Interviewer: A tyrosine sits on an exposed strand of our target, a type II toxin-antitoxin system HicB family antitoxin from Massilia.

The target reads: MDNFDASAYNISIVRRPVDGHLYFVGTVKEFPHIKVYEDSWAASYQALQAIIEDLFAESNELGEAFPAPFSEDAGYSGRVTIQLPKWLHARLDSQANIEEVSLSSHIVTLLTIASTNRAYALPPLDAPLSKAEA

The starting 68-residue minibinder reads: MRFILRRQTREGLLEVYEDDAGRLVIIIRRGTSRYEFTYPPEEAPDPNDEEAAAAFAIDVIERLVPPR

Predicted structure:
């Protein structure tokens, strides 16, 4: 009983005329042989998800490996240069020494934890960011 | 594209073509909806064998086209 998630695949839907009719044309990056043409974005998206689920079911029946979704981290080097306040640099170095790890490893650990923690129990909103970004 | 066959099926109007690269292009029309599946020659029957192409295309649409 697999918890397969068809929504993890990279679907593109473009509205364009085909044979004089305006369609939402859907494709999937991982399965370039498939195109769907529907009258709405939702119908195109739902059709592609259903097709992906059927492809997965077929792969399971045949005992074949099924392609994983392409990763969002493709195209990132993993290298970023940042400037730290001196007090923070010293604090991180002291913590890394206590933990007996490199400064770099310690920083990556902290960033990983912070980036995967949700904000404290505040509503998860699509609200605009504060005006400090203006 | 080169036309191969057209057939009414319970999934809709089926058309099969061969494109300029020798790929088998399967198109199924259901009302205004259209689904297109393209297979390279190594994964599809000979387009000149219309019975094999039809059987292959019917199998594809029955497995992959979403139910109504």
């Amino acid at each position: 009983m697999d918890n397969f998630d068809a929504s993890a695949y990279n679907i593109s839907i473009v509205r364009r005329p085909v044979d004089g009719h305006l369609y939402f044309v859907g494709t999937v990056k991982e399965f370039p042989h498939i195109k769907v043409y529907e009258d709405s974005w939702a119908a195109s998206y739902q059709a592609l998800q259903a097709i992906i689920e059927d492809l997965f079911a077929e792969s399971n029946e045949l005992g074949e490996a099924f392609p994983a979704p392409f990763s969002e981290d493709a195209g990132y080097s993993g290298r970023v240069t940042i400037q730290l306040p001196k007090w923070l640099h010293a604090r991180l170095d002291s913590q890394a020494n206590i933990e007996e790890v490199s400064l770099s490893s310690h920083i990556v650990t902290l960033l990983t934890i912070a980036s995967t923690n949700r904000a404290y129990a505040l509503p998860p909103l699509d609200a605009p960011l504060s005006k400090a970004e203006a | 594209m080169r036309f191969i066959l057209r057939r009414q099926t319970r999934e809709g109007l089926l058309e099969v073509y061969e494109d300029d690269a020798g790929r088998l292009v399967i198109i199924i029309r259901r009302g205004t909806s259209r689904y297109e599946f393209t297979y390279p020659p190594e994964e599809a029957p000979d387009p000149n064998d219309e019975e094999a192409a039809a059987a292959f295309a019917i199998d594809v649409i029955e497995r992959l086209v979403p139910p109504r």

How do they meet?

Designer: Every structure and binding verdict here is computed, not measured. That tyrosine, Tyr37, lies where the target pairs with the binder's fourth strand. The binder's helix and following loop rest against a target helix.

Interviewer: Would D59A improve our starting design?

Designer: No, a predicted setback. Neither side chain at this binder helix position touches the target steadily, so the contacts don't explain it.

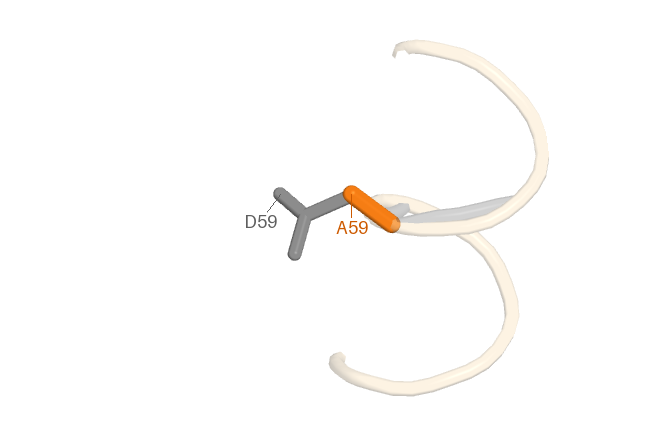
D59A, with the old side chain gray and the new orange; target residues, blue elsewhere, are too distant to appear. In every panel, a dashed line is a polar contact in that particular model; a bond that most other predictions lack is treated as absent in the text.

Interviewer: Is E36Y/F37S/L64H going to bind worse?

Designer: Yes, far worse in prediction, with no reliable placement. Binder Phe37 and Leu64 previously covered target Ile34, Ile51 and Leu55. Polar replacements probably suit that greasy patch poorly, though E36Y may contribute.

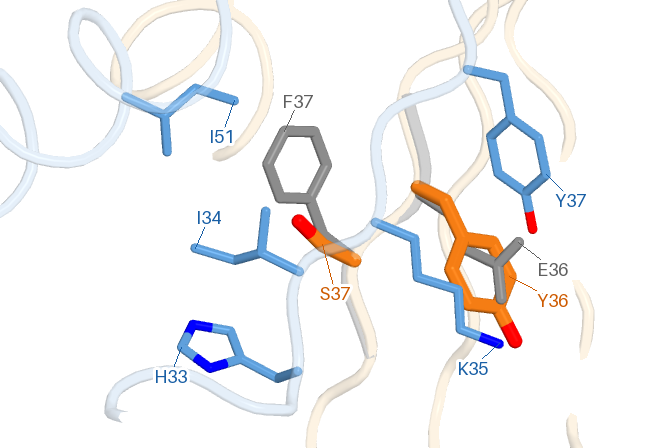
E36Y/F37S overlaid on the earlier pose, near target Ile34, Tyr37 and Ile51.

Interviewer: Is T32V/T38H/L64F a stronger binder?

Designer: No, it's modelled as far weaker, and its position is uncertain. Valine lacks the hydroxyl of binder Thr32, which hydrogen-bonded to target Asp39, but any of these swaps could be responsible.

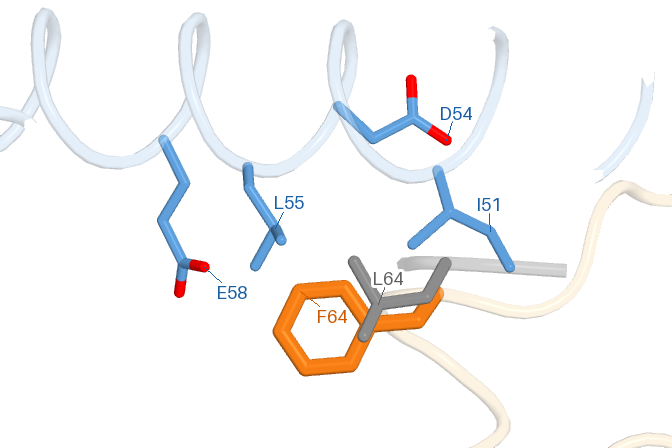
L64F near target Ile51, Asp54, Leu55 and Glu58.

Interviewer: Is R34L/Y35L/E36L stronger or weaker than the best design so far?

Designer: Far weaker, as computed, with no dependable pose. Leucines on the binder strand cannot reproduce the side-chain bonds to target Asp19, Glu38 and Tyr37, which may matter collectively.

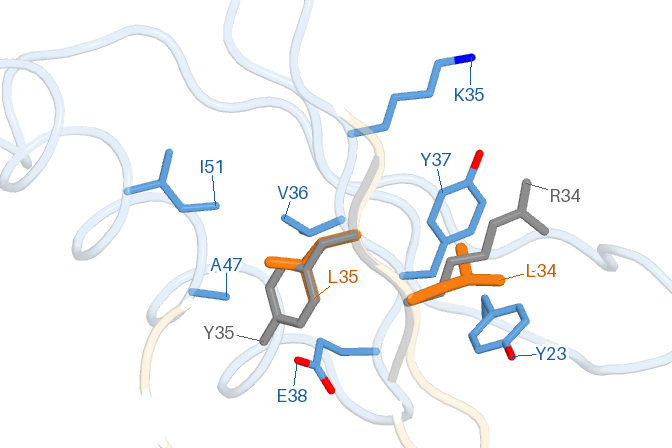
R34L/Y35L overlaid on the earlier pose, near target Val36, Tyr37 and Glu38.

Interviewer: Would switching to R29Y/S33T/E36D help?

Designer: No, it's a lateral change in prediction. Binder Asp36 keeps the hydrogen bonds to target Lys35 and Tyr37, while binder Thr33 rests against target Glu38 instead of bonding to it. Binder Arg29 had little contact to lose.

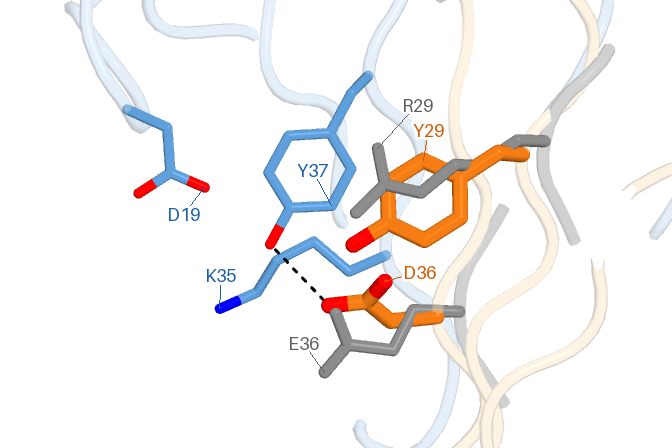
R29Y/E36D near target Asp19, Lys35 and Tyr37.

Interviewer: Will R34I/R63H/L64R bind worse?

Designer: Yes, it's predicted to. Binder Ile34 trades a salt bridge to target Asp19 for contact with target Tyr23. The bridge to target Glu58 passes from binder position 63 to 64, and binder Phe37 leaves target Ile51. No swap is isolated.

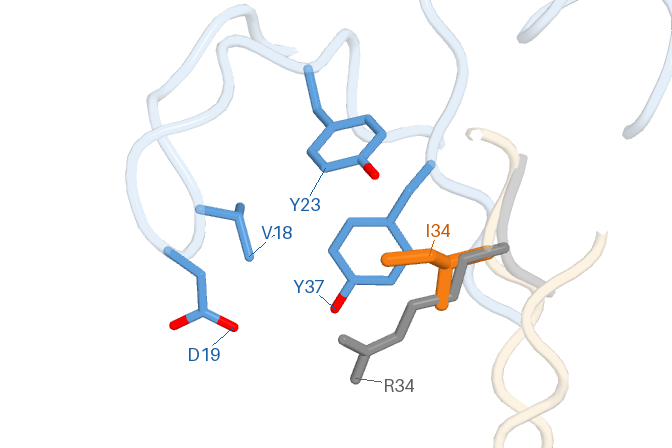
R34I near target Asp19, Tyr23 and Tyr37.

Interviewer: Does Y35R/E36M/T38A bind more strongly?

Designer: No, weaker binding is expected. Binder Arg35 forms a salt bridge with target Glu38 but misses target Ile51. Binder Met36 loses the bond to target Tyr37, and binder Pro66 leaves target Ala47 and Ala50. New contacts along the strand apparently don't compensate.

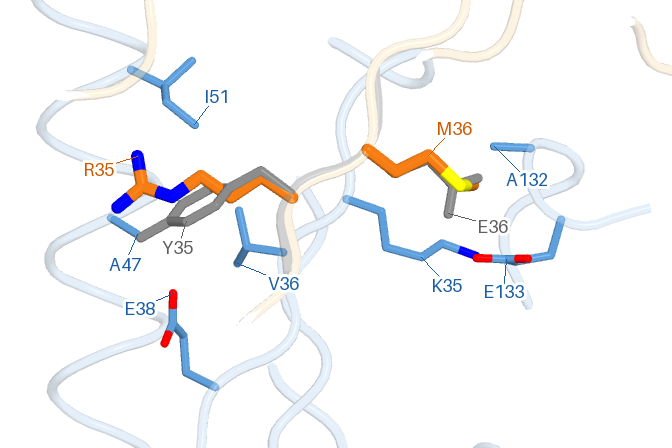
Y35R/E36M near target Lys35, Val36, Glu38 and Ile51.

Interviewer: Is R29I/R34N/R63K stronger or weaker?

Designer: Far weaker, by prediction. Binder Asn34 gives up the bridge to target Asp19 but hydrogen-bonds to target Tyr23, and binder Lys63 still pairs with target Glu58. These modest changes don't explain so large a drop.

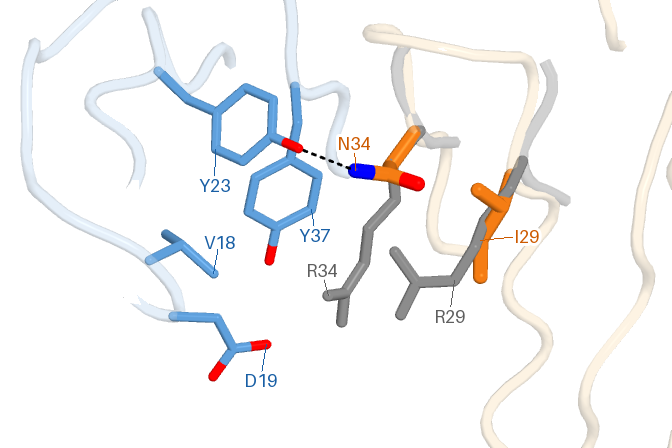
R29I/R34N near target Asp19, Tyr23 and Tyr37.

Interviewer: Would R34Q/E36D/T38G be an improvement?

Designer: No, a computed setback. Strand pairing survives, but the bridge to target Asp19 goes, as does binder Thr32's backbone bond to target Tyr23. Glycine may also loosen the strand.

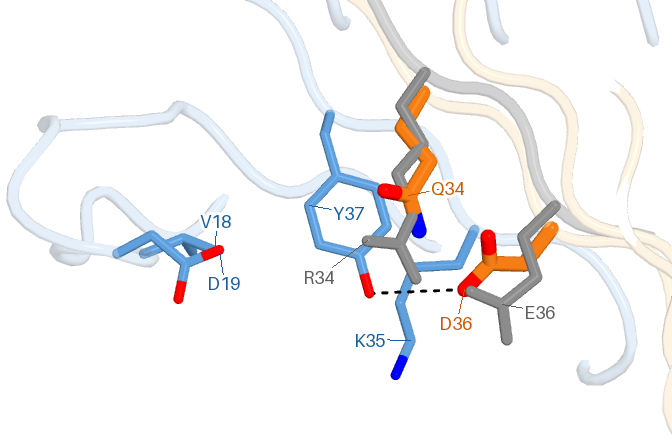
R34Q/E36D near target Asp19, Lys35 and Tyr37.

Interviewer: Is E43R going to bind worse?

Designer: No, better in prediction, so it carries forward. This binder loop position has no lasting target contact before or after. Reversing its charge might suit the acidic site from a distance, but that is conjecture.

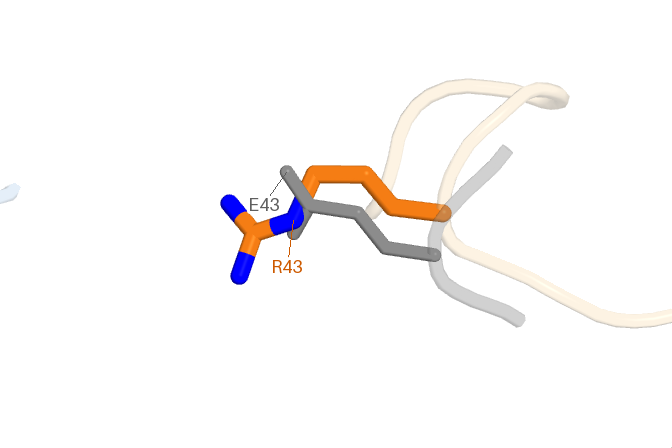
E43R, with no target residue close enough to draw.

Interviewer: With Arg43 in the binder, is the R34I variant stronger?

Designer: No, it's expected to bind about as well, and isn't kept. Isoleucine preserves the backbone pairing and packing with target Tyr37. Its added contact with target Tyr23 plausibly offsets the lost bridge to target Asp19.

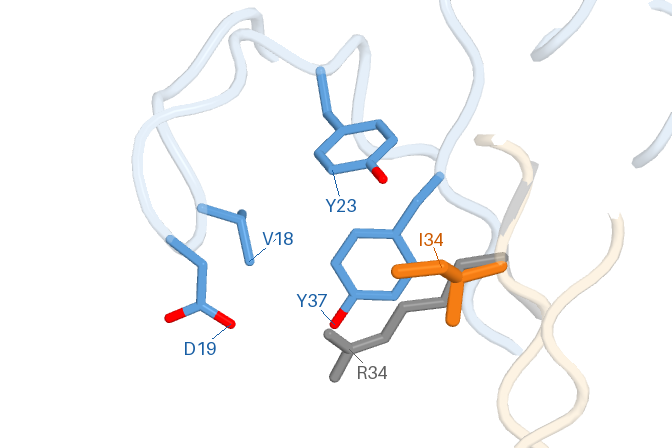
R34I beside target Val18, Asp19, Tyr23 and Tyr37.

Interviewer: Is R10E/L13I/R34I stronger or weaker than the best design so far?

Designer: Neither, it's modelled about on par. Binder Ile34 makes the same trade, and binder Glu36 now leans on target Lys35. The other swaps, in a loop and the second strand, make no stable target contact.

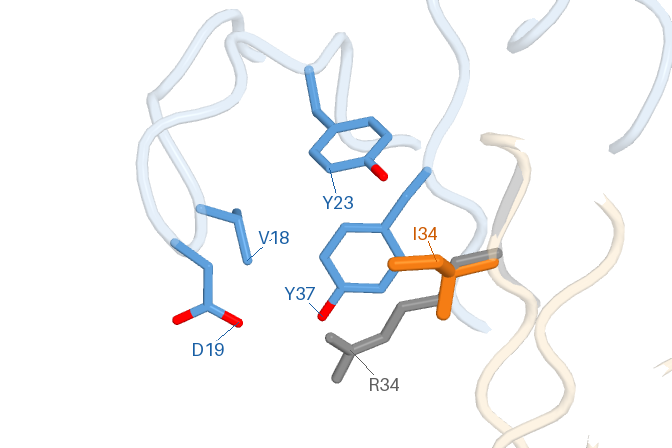
R34I with target Asp19, Tyr23 and Tyr37.

Interviewer: Would R29Q/R34K/E36R improve on the best design so far?

Designer: No, a predicted setback. Binder Lys34 keeps the bridge to target Asp19, and binder Gln29 only grazes target Tyr23. Binder Arg36 loses the bond to target Tyr37 and may be repelled by target Lys35.

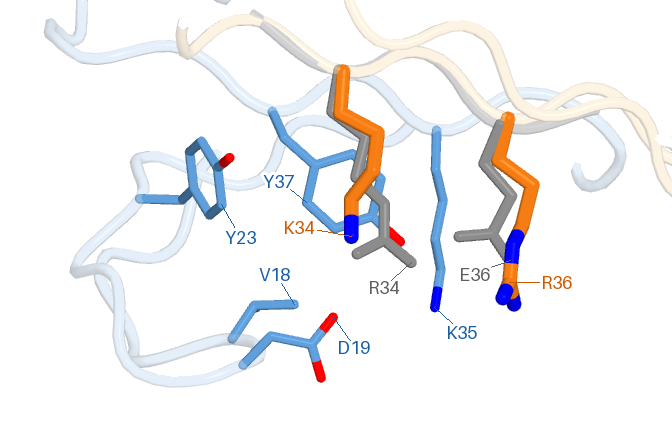
R34K/E36R near target Asp19, Lys35 and Tyr37.

Interviewer: Will R10E alone bind worse?

Designer: No, about equally in prediction. Neither side chain at this binder loop position engages the target steadily, and the result suggests overall charge is no simple guide.

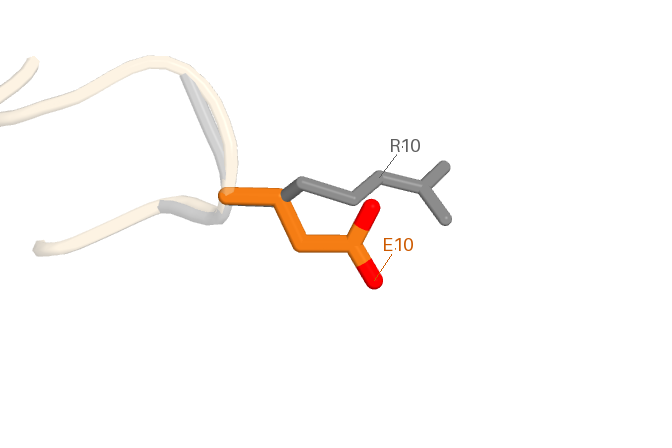
R10E, with no target residue near enough to show.

Interviewer: Does E36I/F37L/L64M make a stronger binder?

Designer: No, a far weaker one in prediction, with no trustworthy pose. Binder Glu36's hydrogen bond to target Tyr37 is unavailable to isoleucine. The other swaps stay hydrophobic, so shape may also matter against target Ile34 and Leu55.

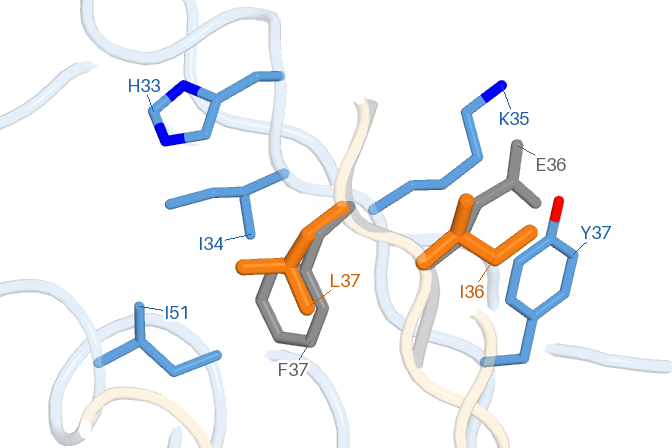
E36I/F37L near target Ile34, Lys35, Tyr37 and Ile51.

Interviewer: Is the A21E/I28A/R34I variant stronger or weaker?

Designer: Stronger, as computed, and all three swaps carry forward. Binder Ile34 lies against target Tyr23 and Tyr37, while binder Tyr35 leaves target Ala47. R34I alone is predicted to be neutral, which implicates the loop and third-strand swaps, though neither steadily touches the target.

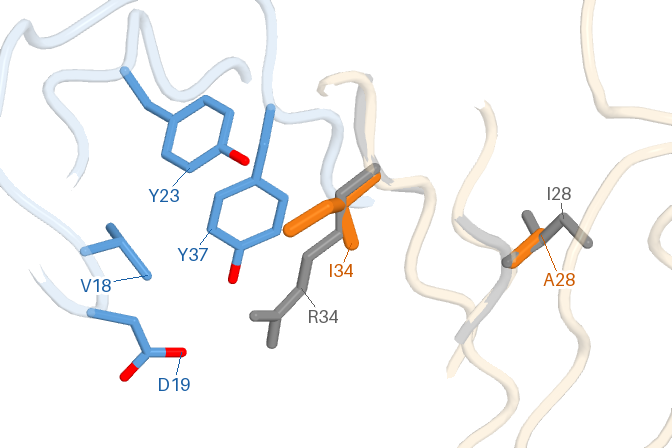
I28A/R34I, with target Asp19, Tyr23 and Tyr37.

Interviewer: Would adding E36L/T38S/R63E help?

Designer: No, a large predicted setback. Binder Glu63 faces target Glu58, replacing a salt bridge with likely repulsion, and binder Leu36 loses its side-chain contacts with target Lys35 and Tyr37. Binder Ser38 keeps its backbone bond.

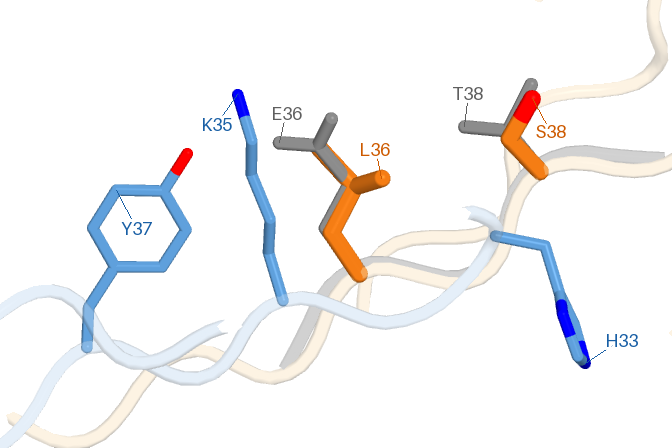
E36L/T38S near target His33, Lys35 and Tyr37.

Interviewer: Is I34V/Y35T/L64F going to bind worse?

Designer: Yes, worse in the model. Binder Val34 no longer reaches target Tyr23, and binder Thr35 loses the bond to target Glu38. Binder Phe64 adds contact with target Asp54, but binder Pro66 leaves the target helix.

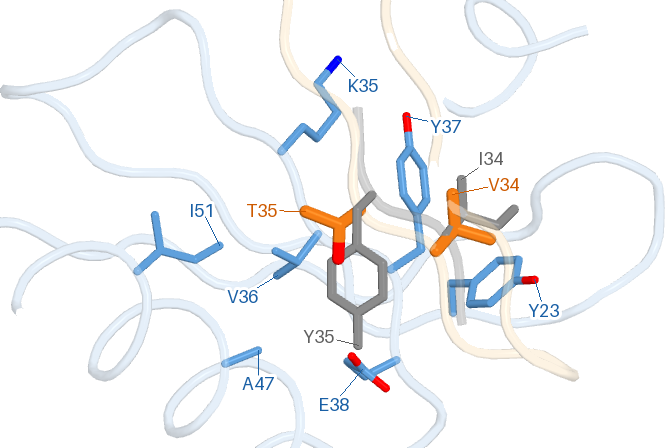
I34V/Y35T near target Tyr23, Val36, Tyr37 and Glu38.

Interviewer: Is P45R/A52S/D59A a stronger binder?

Designer: Yes, it's predicted stronger and is kept. None of these loop and helix swaps steadily touches the target, but binder Arg63 gains a bridge to target Glu61. D59A alone is a computed setback in the starting design, so its companions or the changed background presumably matter.

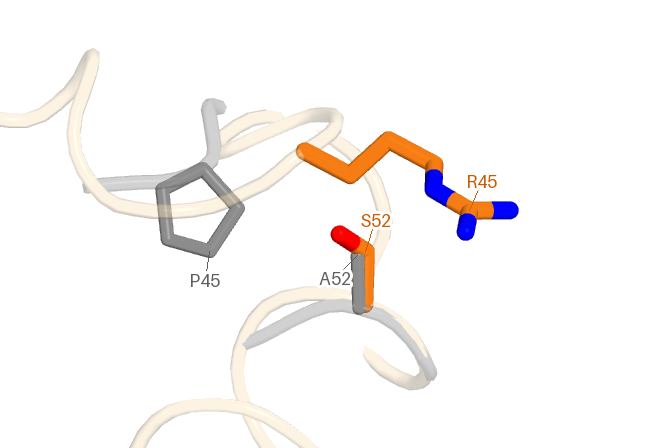
P45R/A52S, with no target residue close enough to appear.

Interviewer: Which design is best overall?

Designer: The one carrying A21E/I28A/R34I/E43R/P45R/A52S/D59A, predicted to bind far better than the start: MRFILRRQTREGLLEVYEDDEGRLVIIARRGTSIYEFTYPPERARDPNDEESAAAFAIAVIERLVPPR

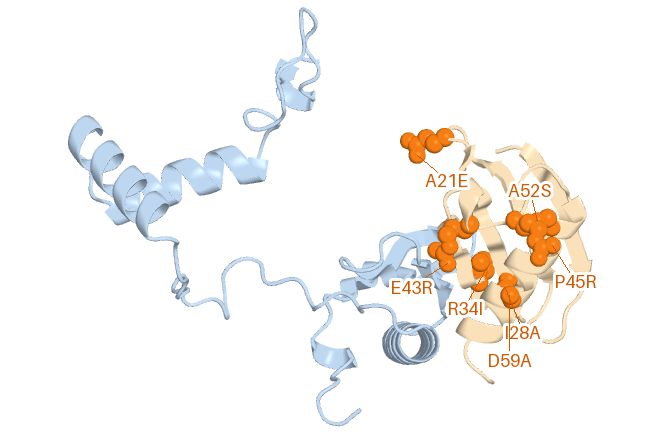
The final complex, target pale blue and binder pale orange, with changed side chains as orange spheres.

Interviewer: What does this target want from a binder?

Designer: The predictions favor a strand whose positions 34, 36 and 38 pair with the backbone of target Tyr37, Lys35 and His33. On the binder, they favor arginine or isoleucine at 34, tyrosine at 35 to reach target Val36 and Glu38, and an acid at 36 to bond with target Tyr37. Binder Phe37, Leu64 and Pro66 cover the hydrophobic patch around target Ile51, while binder Arg63 meets target Glu58 and Glu61.

They disfavor variants with polar residues on that patch, an acid at binder position 63, or a hydrophobic or basic residue at 36, though those lessons come from combined swaps. Every predicted gain includes swaps outside the direct contacts, which favors preserving this core and varying its surroundings.